Side-chain replacements in an antibody Fv directed at a DRBM domain-containing protein from Obba rivulosa

The binder covers a surface of the target, a DRBM domain-containing protein from Obba rivulosa, where helices, strands and their connecting loops meet. This surface offers aromatic side chains, several polar groups and stretches of accessible backbone. The binder is an antibody Fv, and its residues are marked heavy or light, with sequential numbering along each chain instead of an antibody scheme. All structures and outcomes here come from computation, and no affinity has been measured.

Target sequence: MVALLSLLCDVDTRMQLNNTLQRLGWSTDSLQWSDQSSGPRHAPFWTSYVYINGTLYGQGQGANKDTSREAAAAQAYRTLAHQYNII

Starting design: VH: QVQLVQSGSELKKPGASVKVSCKASGYTFTDANINWVRQAPGQGLEWMGWIVVAIDKPTYAQGFTGRFVFSLDTSVSTAYLQISSLKAEDTAVYYCARSYALVSERNLLPNVMDVWGQGTTVTVSS VL: DIQMTQSPSTLSASVGDRVTITCRASQSIYLMLAWYQQKPGKAPKLLIYKASYLQSGVPSRFSGSGSGTEFTLTISSLQPDDFATYYCQQTHKLPFTFGQGTKLEIK

Computed backbone of the complex, before any changes:
């Protein structure tokens, strides 16, 4: 548990995603984010959506916007890598 | 089951405006994007741009950044193309088409137009 | 913008023929190419996506191949229903441009 959490904290998935976009010849302006807070007032959570060139590539949740965006970026990276068969 | 139904053909004079509708059914409207494609008489297909339905954000191809406006009414699962200050060269068939963008590592259809509307002919003549 | 060039512009063929249509991209689009069929007065219909994947409901006589900048659509045994115009489209980078089309005519 701790080692896995440590690995997640050490990975800058938004930077990894941006680097991948550059390798594919896309600008980082290709990314678009949507963030929403929801859940009970006393235990709110954030959901983030990341779009690449208008297509939804990932979504994720977290206790704050930053954490939810990292989760969304991680999913987007996996989706993009699978799509292109070269990552 | 999945269907895009467009509004009927329009005959307009130069300088007028037109608004073409594209009503979606058989899927969750916000799960996909709506593309607009123009086909002038006797010519090929031209991608005009699309609108990301989930966040209501249009993107226009170069050449379509002025008089062309994409919009949505999500309450009735409908996308719109509005063309203002119509010119004779706007005479064409206008198609809407969805590109289904699911959050899935198994989705092999990114940015591909798998369902098309029947087309709306807009004729601009004096 | 990525330019997509199809060849030939017009192809005459007979029922039963094997036909090949090519599509060239001005820069690498990896595998991100789609093929569409359009009959007169009708909307285009998706045939193939990601260069070689056949859309559901499309007859198996249609196949696609290629990667990078060179792609082909093949119809192994031409049927009367296949006389139409065919378009390639790159789906890699905005704007998602089409080729100019290939009209497949009865000989």
């Amino acid at each position: 548990m701790v080692a896995l959490l440590s690995l997640l904290c050490d990975v800058d998935t938004r930077m990894q995603l941006n680097n991948t976009l550059q390798r594919l010849g896309w600008s980082t302006d290709s990314l678009q984010w949507s963030d929403q807070s929801s859940g009970p007032r006393h235990a709110p959570f954030w959901t983030s959506y990341v779009y690449i060139n208008g297509t939804l590539y990932g979504q994720g949740q977290g206790a704050n916007k930053d954490t939810s965006r990292e989760a969304a970026a991680a999913q987007a990276y996996r989706t993009l890598a699978h799509q292109y068969n070269i990552i | 089951q999945v269907q895009l139904v467009q509004s009927g053909s329009e005959l307009k004079k130069p300088g007028a405006s037109v608004k073409v509708s594209c009503k979606a059914s058989g899927y969750t409207f916000t799960d996909a994007n709506i593309n607009w494609v123009r086909q002038a008489p006797g010519q090929g297909l031209e991608w005009m741009g699309w609108i990301v339905v989930a966040i209501d954000k249009p993107t226009y191809a170069q050449g379509f950044t002025g008089r062309f406006v994409f919009s949505l009414d999500t309450s009735v699962s409908t996308a719109y193309l509005q063309i203002s200050s119509l010119k004779a060269e706007d005479t064409a068939v206008y198609y809407c088409a969805r590109s289904y963008a699911l959050v899935s590592e198994r989705n092999l259809l990114p940015n591909v137009m798998d369902v098309w509307g029947q087309g709306t002919t807009v004729t601009v003549s004096s | 913008d990525i330019q997509m060039t199809q060849s030939p512009s017009t192809l005459s063929a007979s029922v039963g023929d094997r036909v090949t249509i090519t599509c060239r991209a001005s820069q690498s689009i990896y595998l991100m190419l789609a093929w569409y069929q359009q009959k007169p007065g009708k909307a285009p219909k998706l045939l193939i996506y990601k260069a070689s994947y056949l859309q559901s409901g499309v007859p198996s006589r249609f196949s696609g191949s290629g990667s990078g900048t060179e792609f082909t659509l093949t119809i192994s045994s031409l049927q009367p229903d296949d006389f139409a115009t065919y378009y390639c489209q790159q789906t890699h980078k905005l704007p998602f441009t089409f080729g100019q089309g290939t009209k497949l005519e009865i000989k």

At the start, CDR-H2 of the heavy chain lies against target Gln32, Tyr51, Asn53 and Gly54, while CDR-H3 reaches from the strand at target Thr55 to the helix bearing Arg78 and Gln83. The light chain covers target Leu24 to Trp26 and Gln83 to Asn85. Each candidate is built from and compared with the working design, the best sequence up to that point.

The first candidate has glutamine in place of heavy Ser104. Predicted binding is essentially unchanged. The serine, in CDR-H3, only grazes target Thr79, and the longer glutamine finds no lasting partner for its amide. The starting sequence remains the working design.

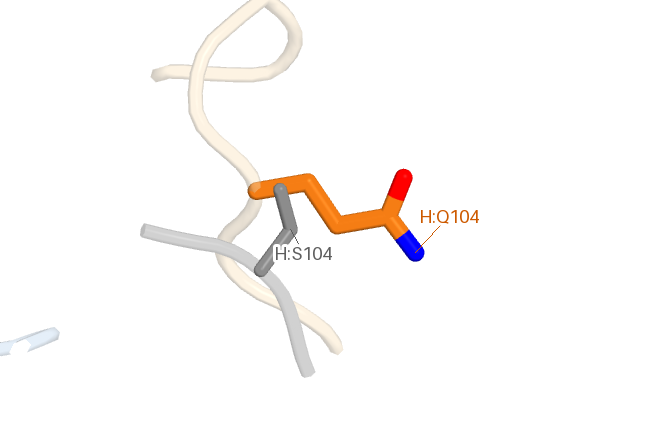
Glutamine in place of heavy Ser104, with the old side chain gray and the new one orange; target residues, blue in other close-ups, are too distant to appear. In every panel, a dashed line is a polar contact in that particular model; the text follows the consensus of the predictions, so the two can differ.

The second candidate combines leucine in place of heavy Ile55 with tyrosine in place of light Lys93. It is expected to be a stronger binder, and both replacements are carried forward. In CDR-H2, leucine rests against target Tyr51 as isoleucine does. In CDR-L3, the lysine lies against target Trp26 and hydrogen-bonds to the Gly25 backbone, whereas tyrosine covers both residues and bonds to the Leu24 backbone. A flat ring plausibly suits this loop, where glycine leaves the main chain exposed. Elsewhere, heavy Lys57 gains a hydrogen bond to target Gln32, and heavy Val103 meets target Gln83. This comparison alone cannot divide the credit.

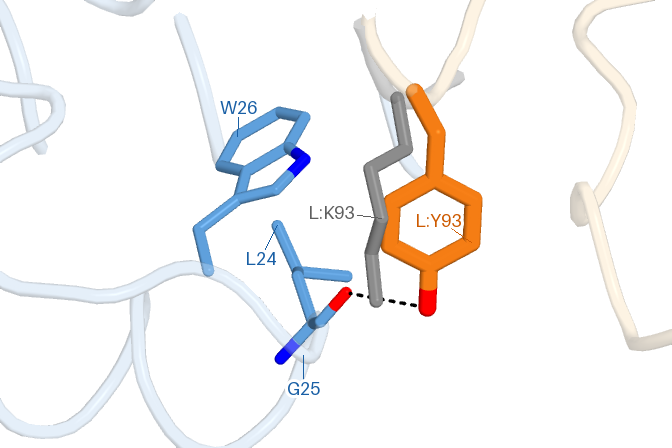
Tyrosine in place of light Lys93, beside target Leu24, Gly25 and Trp26.

Next come asparagine in place of light His92 and lysine in place of light Tyr93. Predicted binding is far weaker, and the pair is set aside. In the working design, the histidine nestles against target Trp26 and Tyr84 and forms hydrogen bonds with Tyr84, the Leu24 backbone and, through its own main chain, Trp26. The candidate cannot be placed reliably on the target, so its contacts are unknown. Removing adjacent rings may strip this patch of much of its packing.

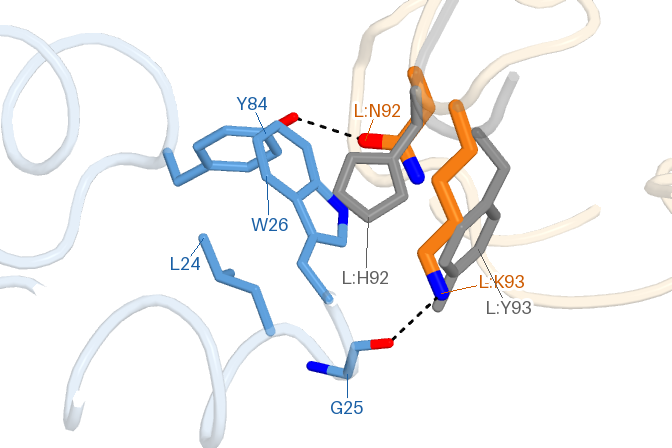
Asparagine in place of light His92 and lysine in place of light Tyr93, with target Leu24, Gly25, Trp26 and Tyr84.

With phenylalanine in place of heavy Leu55 and leucine in place of light Lys50, the Fv is expected to be a much weaker binder. No trustworthy arrangement of the complex emerges. Phenylalanine may be too bulky for the leucine's spot on target Tyr51, and a hydrocarbon side chain in CDR-L2 cannot reproduce the lysine's hydrogen bond to the backbone of target Gln83. Either could be responsible, and neither is kept.

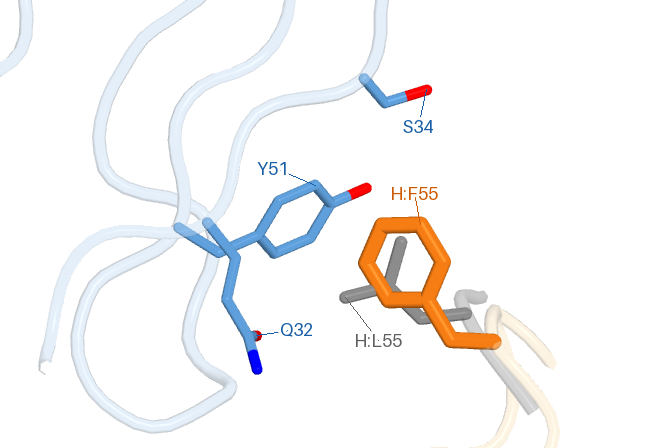
Phenylalanine in place of heavy Leu55, near target Gln32, Ser34 and Tyr51.

The fifth candidate has isoleucine in place of heavy Leu55, restoring the starting residue. Predicted binding is weaker, so leucine stays. Both isomers touch target Tyr51, but the contact between heavy Val103 and target Gln83 disappears. This reversal isolates a contribution from leucine, perhaps because a side chain that branches farther from the backbone fits the tyrosine ring more comfortably.

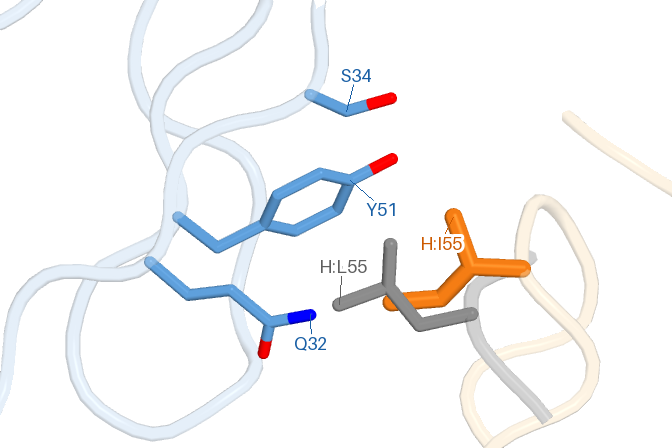
Isoleucine in place of heavy Leu55, near target Gln32, Ser34 and Tyr51.

Threonine in place of heavy Val52 follows. This candidate is expected to be a stronger binder and becomes the working design. The valine, in CDR-H2, simply sits against target Gly54. Threonine has nearly the same shape but carries a hydroxyl, and it hydrogen-bonds to that glycine's backbone while leaning on target Tyr51. Satisfying a backbone group without adding bulk is a likely source of the gain. Meanwhile, light Lys50 gains a hydrogen bond to target Asn85, and heavy Val103 loses its packing with target Tyr57 and Gln83.

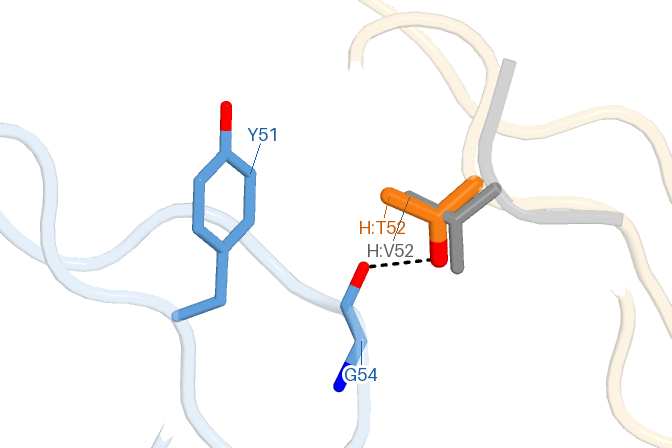
Threonine in place of heavy Val52, with target Tyr51 and Gly54.

The seventh candidate carries phenylalanine in place of heavy Ala54 and tryptophan in place of heavy Leu108. Its predicted binding is weaker, and it is not retained. Phenylalanine settles against target Tyr51, which alanine hardly reaches, and the CDR-H3 tryptophan adds target Thr79 to the leucine's contact with His82. The more extensive contacts do not explain the loss, though the large rings may bring strain.

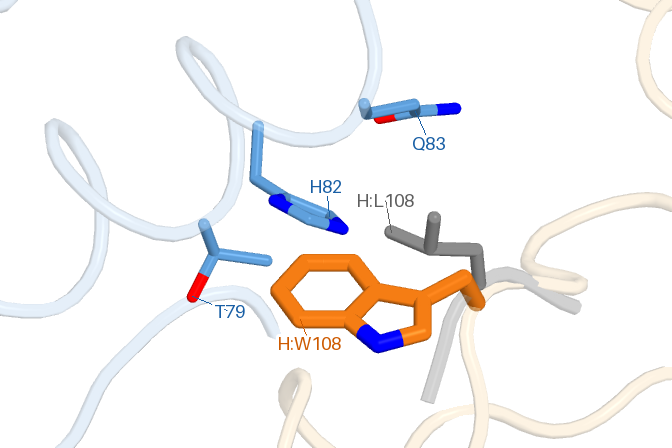
Tryptophan in place of heavy Leu108, alongside target Thr79, His82 and Gln83.

In CDR-L1, phenylalanine in place of light Tyr30 is paired with arginine in place of light Leu31. Predicted binding stays about level, and the working design stands. Phenylalanine preserves the ring's packing against target Leu24 and Tyr84 but lacks the hydroxyl that bonds to the Arg23 backbone. Arginine, like leucine, only brushes target Asn85. Light Lys50 loses its hydrogen bond to that asparagine, with no evident net cost.

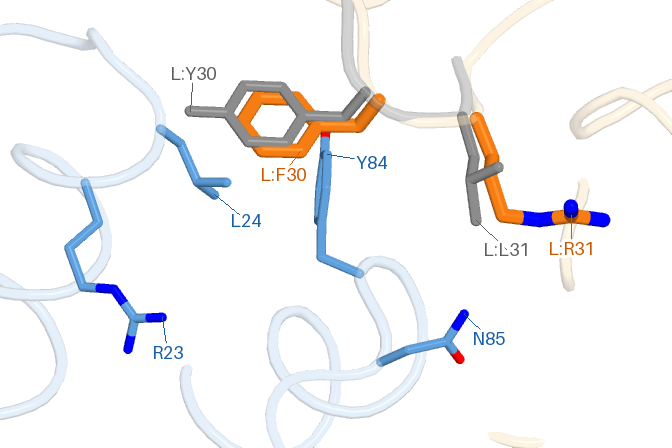
Phenylalanine in place of light Tyr30 and arginine in place of light Leu31, with target Arg23, Leu24, Tyr84 and Asn85.

The ninth candidate has aspartate in place of light Tyr30 and arginine in place of light His92. It is expected to be a far weaker binder and is dropped. Both original rings press against target Leu24 and Tyr84, and the new complex is too uncertain to read. Charged groups are probably poor substitutes on this largely hydrophobic patch, since burying them means shedding water.

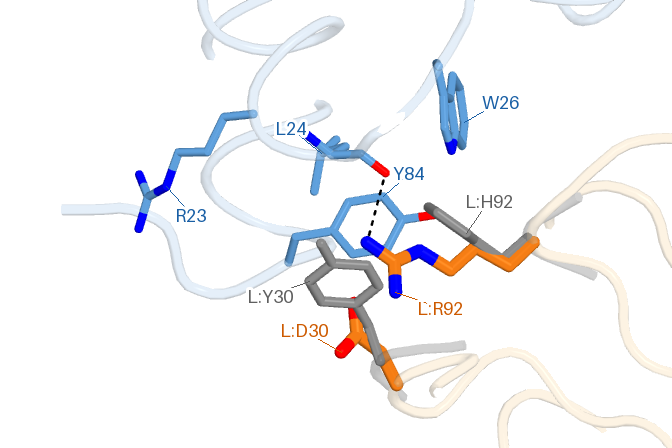
Aspartate in place of light Tyr30 and arginine in place of light His92, with target Arg23, Leu24, Trp26 and Tyr84.

Threonine in place of heavy Val103 comes together with asparagine in place of light Leu94. The result is weaker predicted binding, and neither is adopted. The valine now rests on target Thr79, while threonine holds no consistent contact. The leucine lies against target Asn53, which asparagine scarcely reaches. Although heavy Pro110 picks up target Tyr57, light Tyr30 loses its hydrogen bond to target Arg23, and light His92 loses those to target Leu24 and Trp26. The more polar pair may therefore loosen the seating of the light chain.

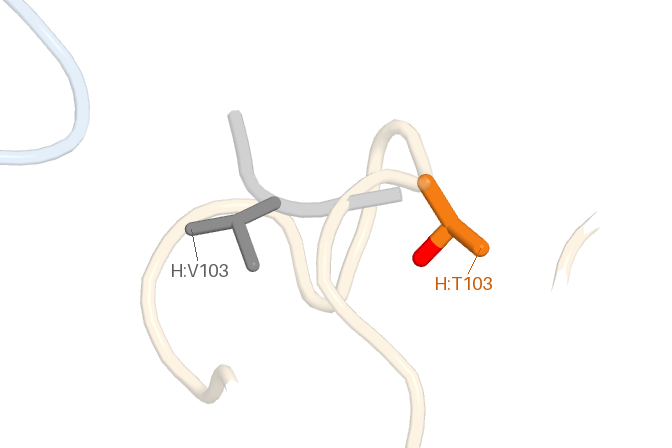
Threonine in place of heavy Val103, with the previous binder superimposed on the new pose and no target residue near enough to draw.

The eleventh candidate places glycine in place of light His92 and glutamine in place of light Tyr93. Predicted binding is much weaker, leaving the working design as it is. The model gives no dependable picture of the new interface. Glycine has no side chain to fill the histidine's space among target Leu24, Trp26 and Tyr84, and may make CDR-L3 more flexible. Glutamine lacks the ring that tyrosine lays on target Trp26. Their separate effects are unresolved.

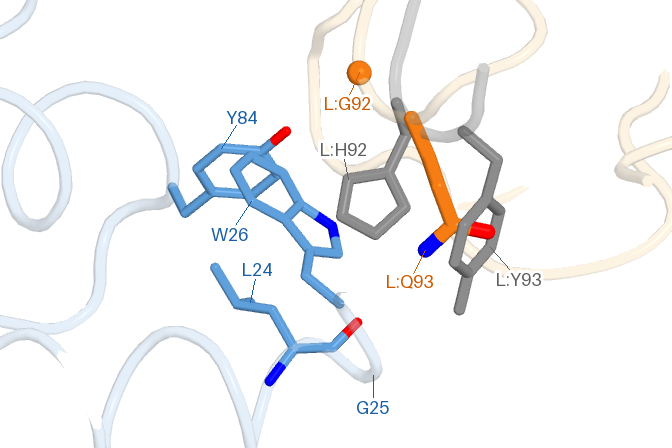
Glycine in place of light His92 and glutamine in place of light Tyr93, with target Leu24, Gly25, Trp26 and Tyr84.

Phenylalanine in place of light Tyr30 is then tried alone. It is expected to bind about as well as the working design, which keeps its tyrosine. Again the hydrogen bond to the target Arg23 backbone goes, while contact with target Leu24 and Tyr84 persists. The hydroxyl thus appears dispensable when the ring remains.

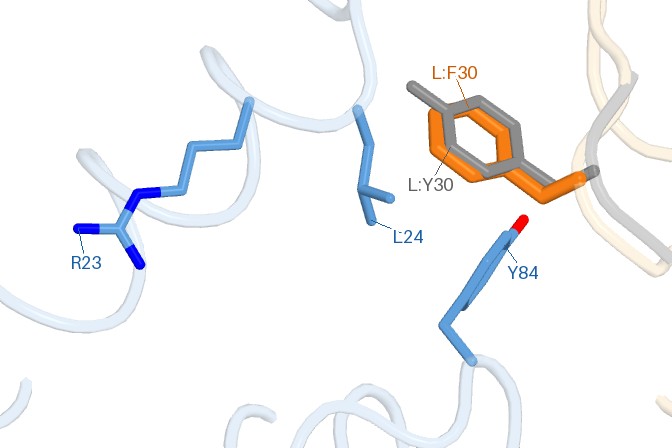
Phenylalanine in place of light Tyr30, beside target Arg23, Leu24 and Tyr84.

With valine in place of heavy Leu55 and leucine in place of heavy Val103, predicted binding is weaker, and the candidate is discarded. The new valine still touches target Tyr51, and the new leucine lies on target Leu56 and Tyr57 instead of Thr79. Valine branches next to the backbone as isoleucine does, so the result fits a preference for leucine at heavy position 55, but the shifted CDR-H3 contact could also contribute.

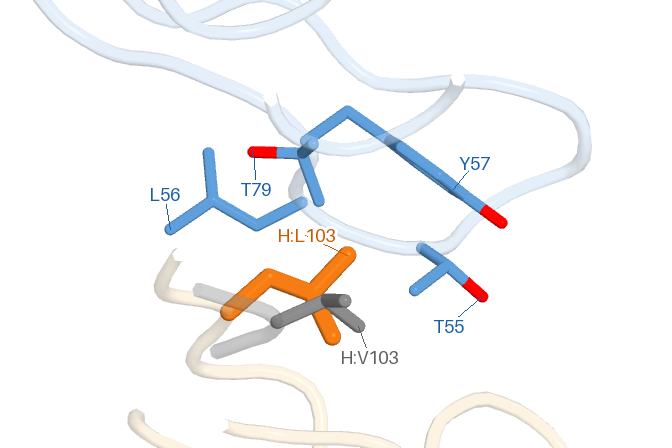
Leucine in place of heavy Val103, with target Thr55, Leu56, Tyr57 and Thr79.

The fourteenth candidate has only lysine in place of light Tyr93. A weaker binder is expected, so tyrosine stays. Both side chains contact target Trp26, and lysine even adds a hydrogen bond to the Gly25 backbone, while heavy Leu55 gains contact with target Gln32. This reversal shows that tyrosine contributes in its own right. The contacts alone do not say why, but a rigid ring may pair with tryptophan better than a flexible, charged chain does.

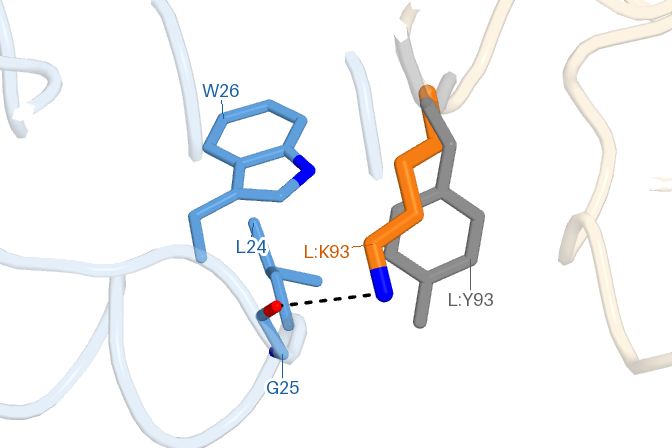
Lysine in place of light Tyr93, beside target Leu24, Gly25 and Trp26.

Serine in place of heavy Ala101 is next combined with arginine in place of light Leu31. Predicted binding is stronger, and both enter the working design. Before and after, the CDR-H3 residue only skims target Thr55 and Leu56, and the CDR-L1 residue only skims target Asn85, so direct contacts do not account for the gain. Elsewhere, heavy Leu55 gains packing with target Gln32, and light Tyr93 with target Gly25. Light Lys50 trades hydrogen bonds to target Asn85 and the His82 backbone for one to Gln83. A subtle reseating is plausible. The arginine's earlier appearance in a neutral pair hints at a role for serine, but serine is not tested alone.

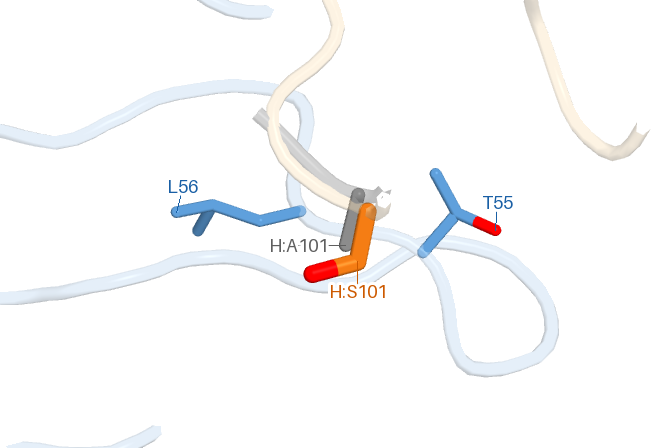
Serine in place of heavy Ala101, near target Thr55 and Leu56.

The sixteenth candidate has glycine in place of heavy Leu108 and lysine in place of light Tyr93. It is expected to be a weaker binder and is not kept. The leucine is by now only marginally in touch with target His82 and Gln83, and glycine retains a faint contact with the latter. Lysine bonds to the backbone of target Gly25 but gives up the tyrosine's packing over Gly25 and Trp26. This agrees with the single reversal, although glycine may also loosen CDR-H3.

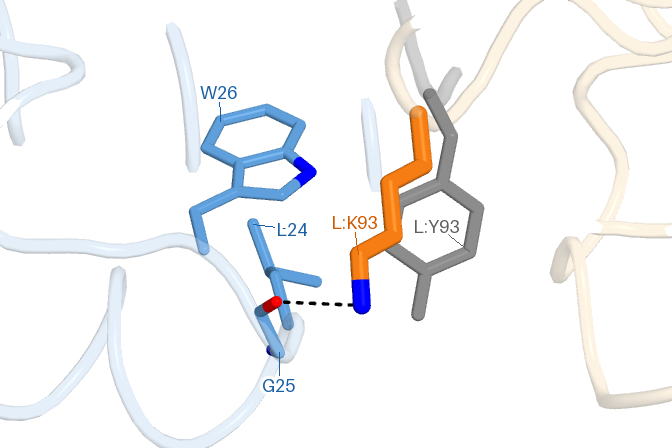
Lysine in place of light Tyr93, with target Leu24, Gly25 and Trp26.

The best design overall is the fifteenth candidate, which is expected to be a far stronger binder than the start and has a confidently modelled interface. It differs from the start by heavy Thr52, Leu55 and Ser101 and light Arg31 and Tyr93.

Final design: VH: QVQLVQSGSELKKPGASVKVSCKASGYTFTDANINWVRQAPGQGLEWMGWITVALDKPTYAQGFTGRFVFSLDTSVSTAYLQISSLKAEDTAVYYCARSYSLVSERNLLPNVMDVWGQGTTVTVSS VL: DIQMTQSPSTLSASVGDRVTITCRASQSIYRMLAWYQQKPGKAPKLLIYKASYLQSGVPSRFSGSGSGTEFTLTISSLQPDDFATYYCQQTHYLPFTFGQGTKLEIK

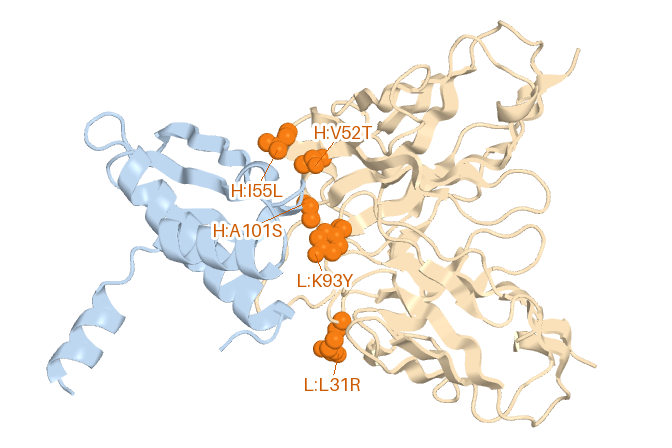
The whole final complex, with the target pale blue, the binder pale orange and side chains that differ from the start as orange spheres.

Against this target, the predictions favor a cluster of light-chain rings over target Leu24, Gly25, Trp26 and Tyr84. This means histidine at light position 92 for both packing and hydrogen bonds, tyrosine at 93, and either tyrosine or phenylalanine at 30. Every candidate lacking the histidine has far weaker predicted binding, although each also carries another replacement. Around target Tyr51 and Gly54, the predictions favor moderate size and a close fit, with threonine at heavy position 52 to bond to the backbone and leucine at 55 to meet the ring. Heavy Ser101 and light Arg31 are favored as a pair. The final interface also includes hydrogen bonds from heavy Asn33, heavy Asn111 and light Lys50 to target Gly54, Thr55 and Gln83, respectively, and a salt bridge between heavy Glu105 and target Arg78, none of them tested in isolation.

The predictions disfavor lysine at light position 93 and isoleucine at heavy position 55. On the less certain evidence of paired replacements, they also argue against charges within the ring cluster, large aromatics at heavy positions 54, 55 and 108, a nonpolar substitute for light Lys50, and polar substitutes for heavy Val103 and light Leu94.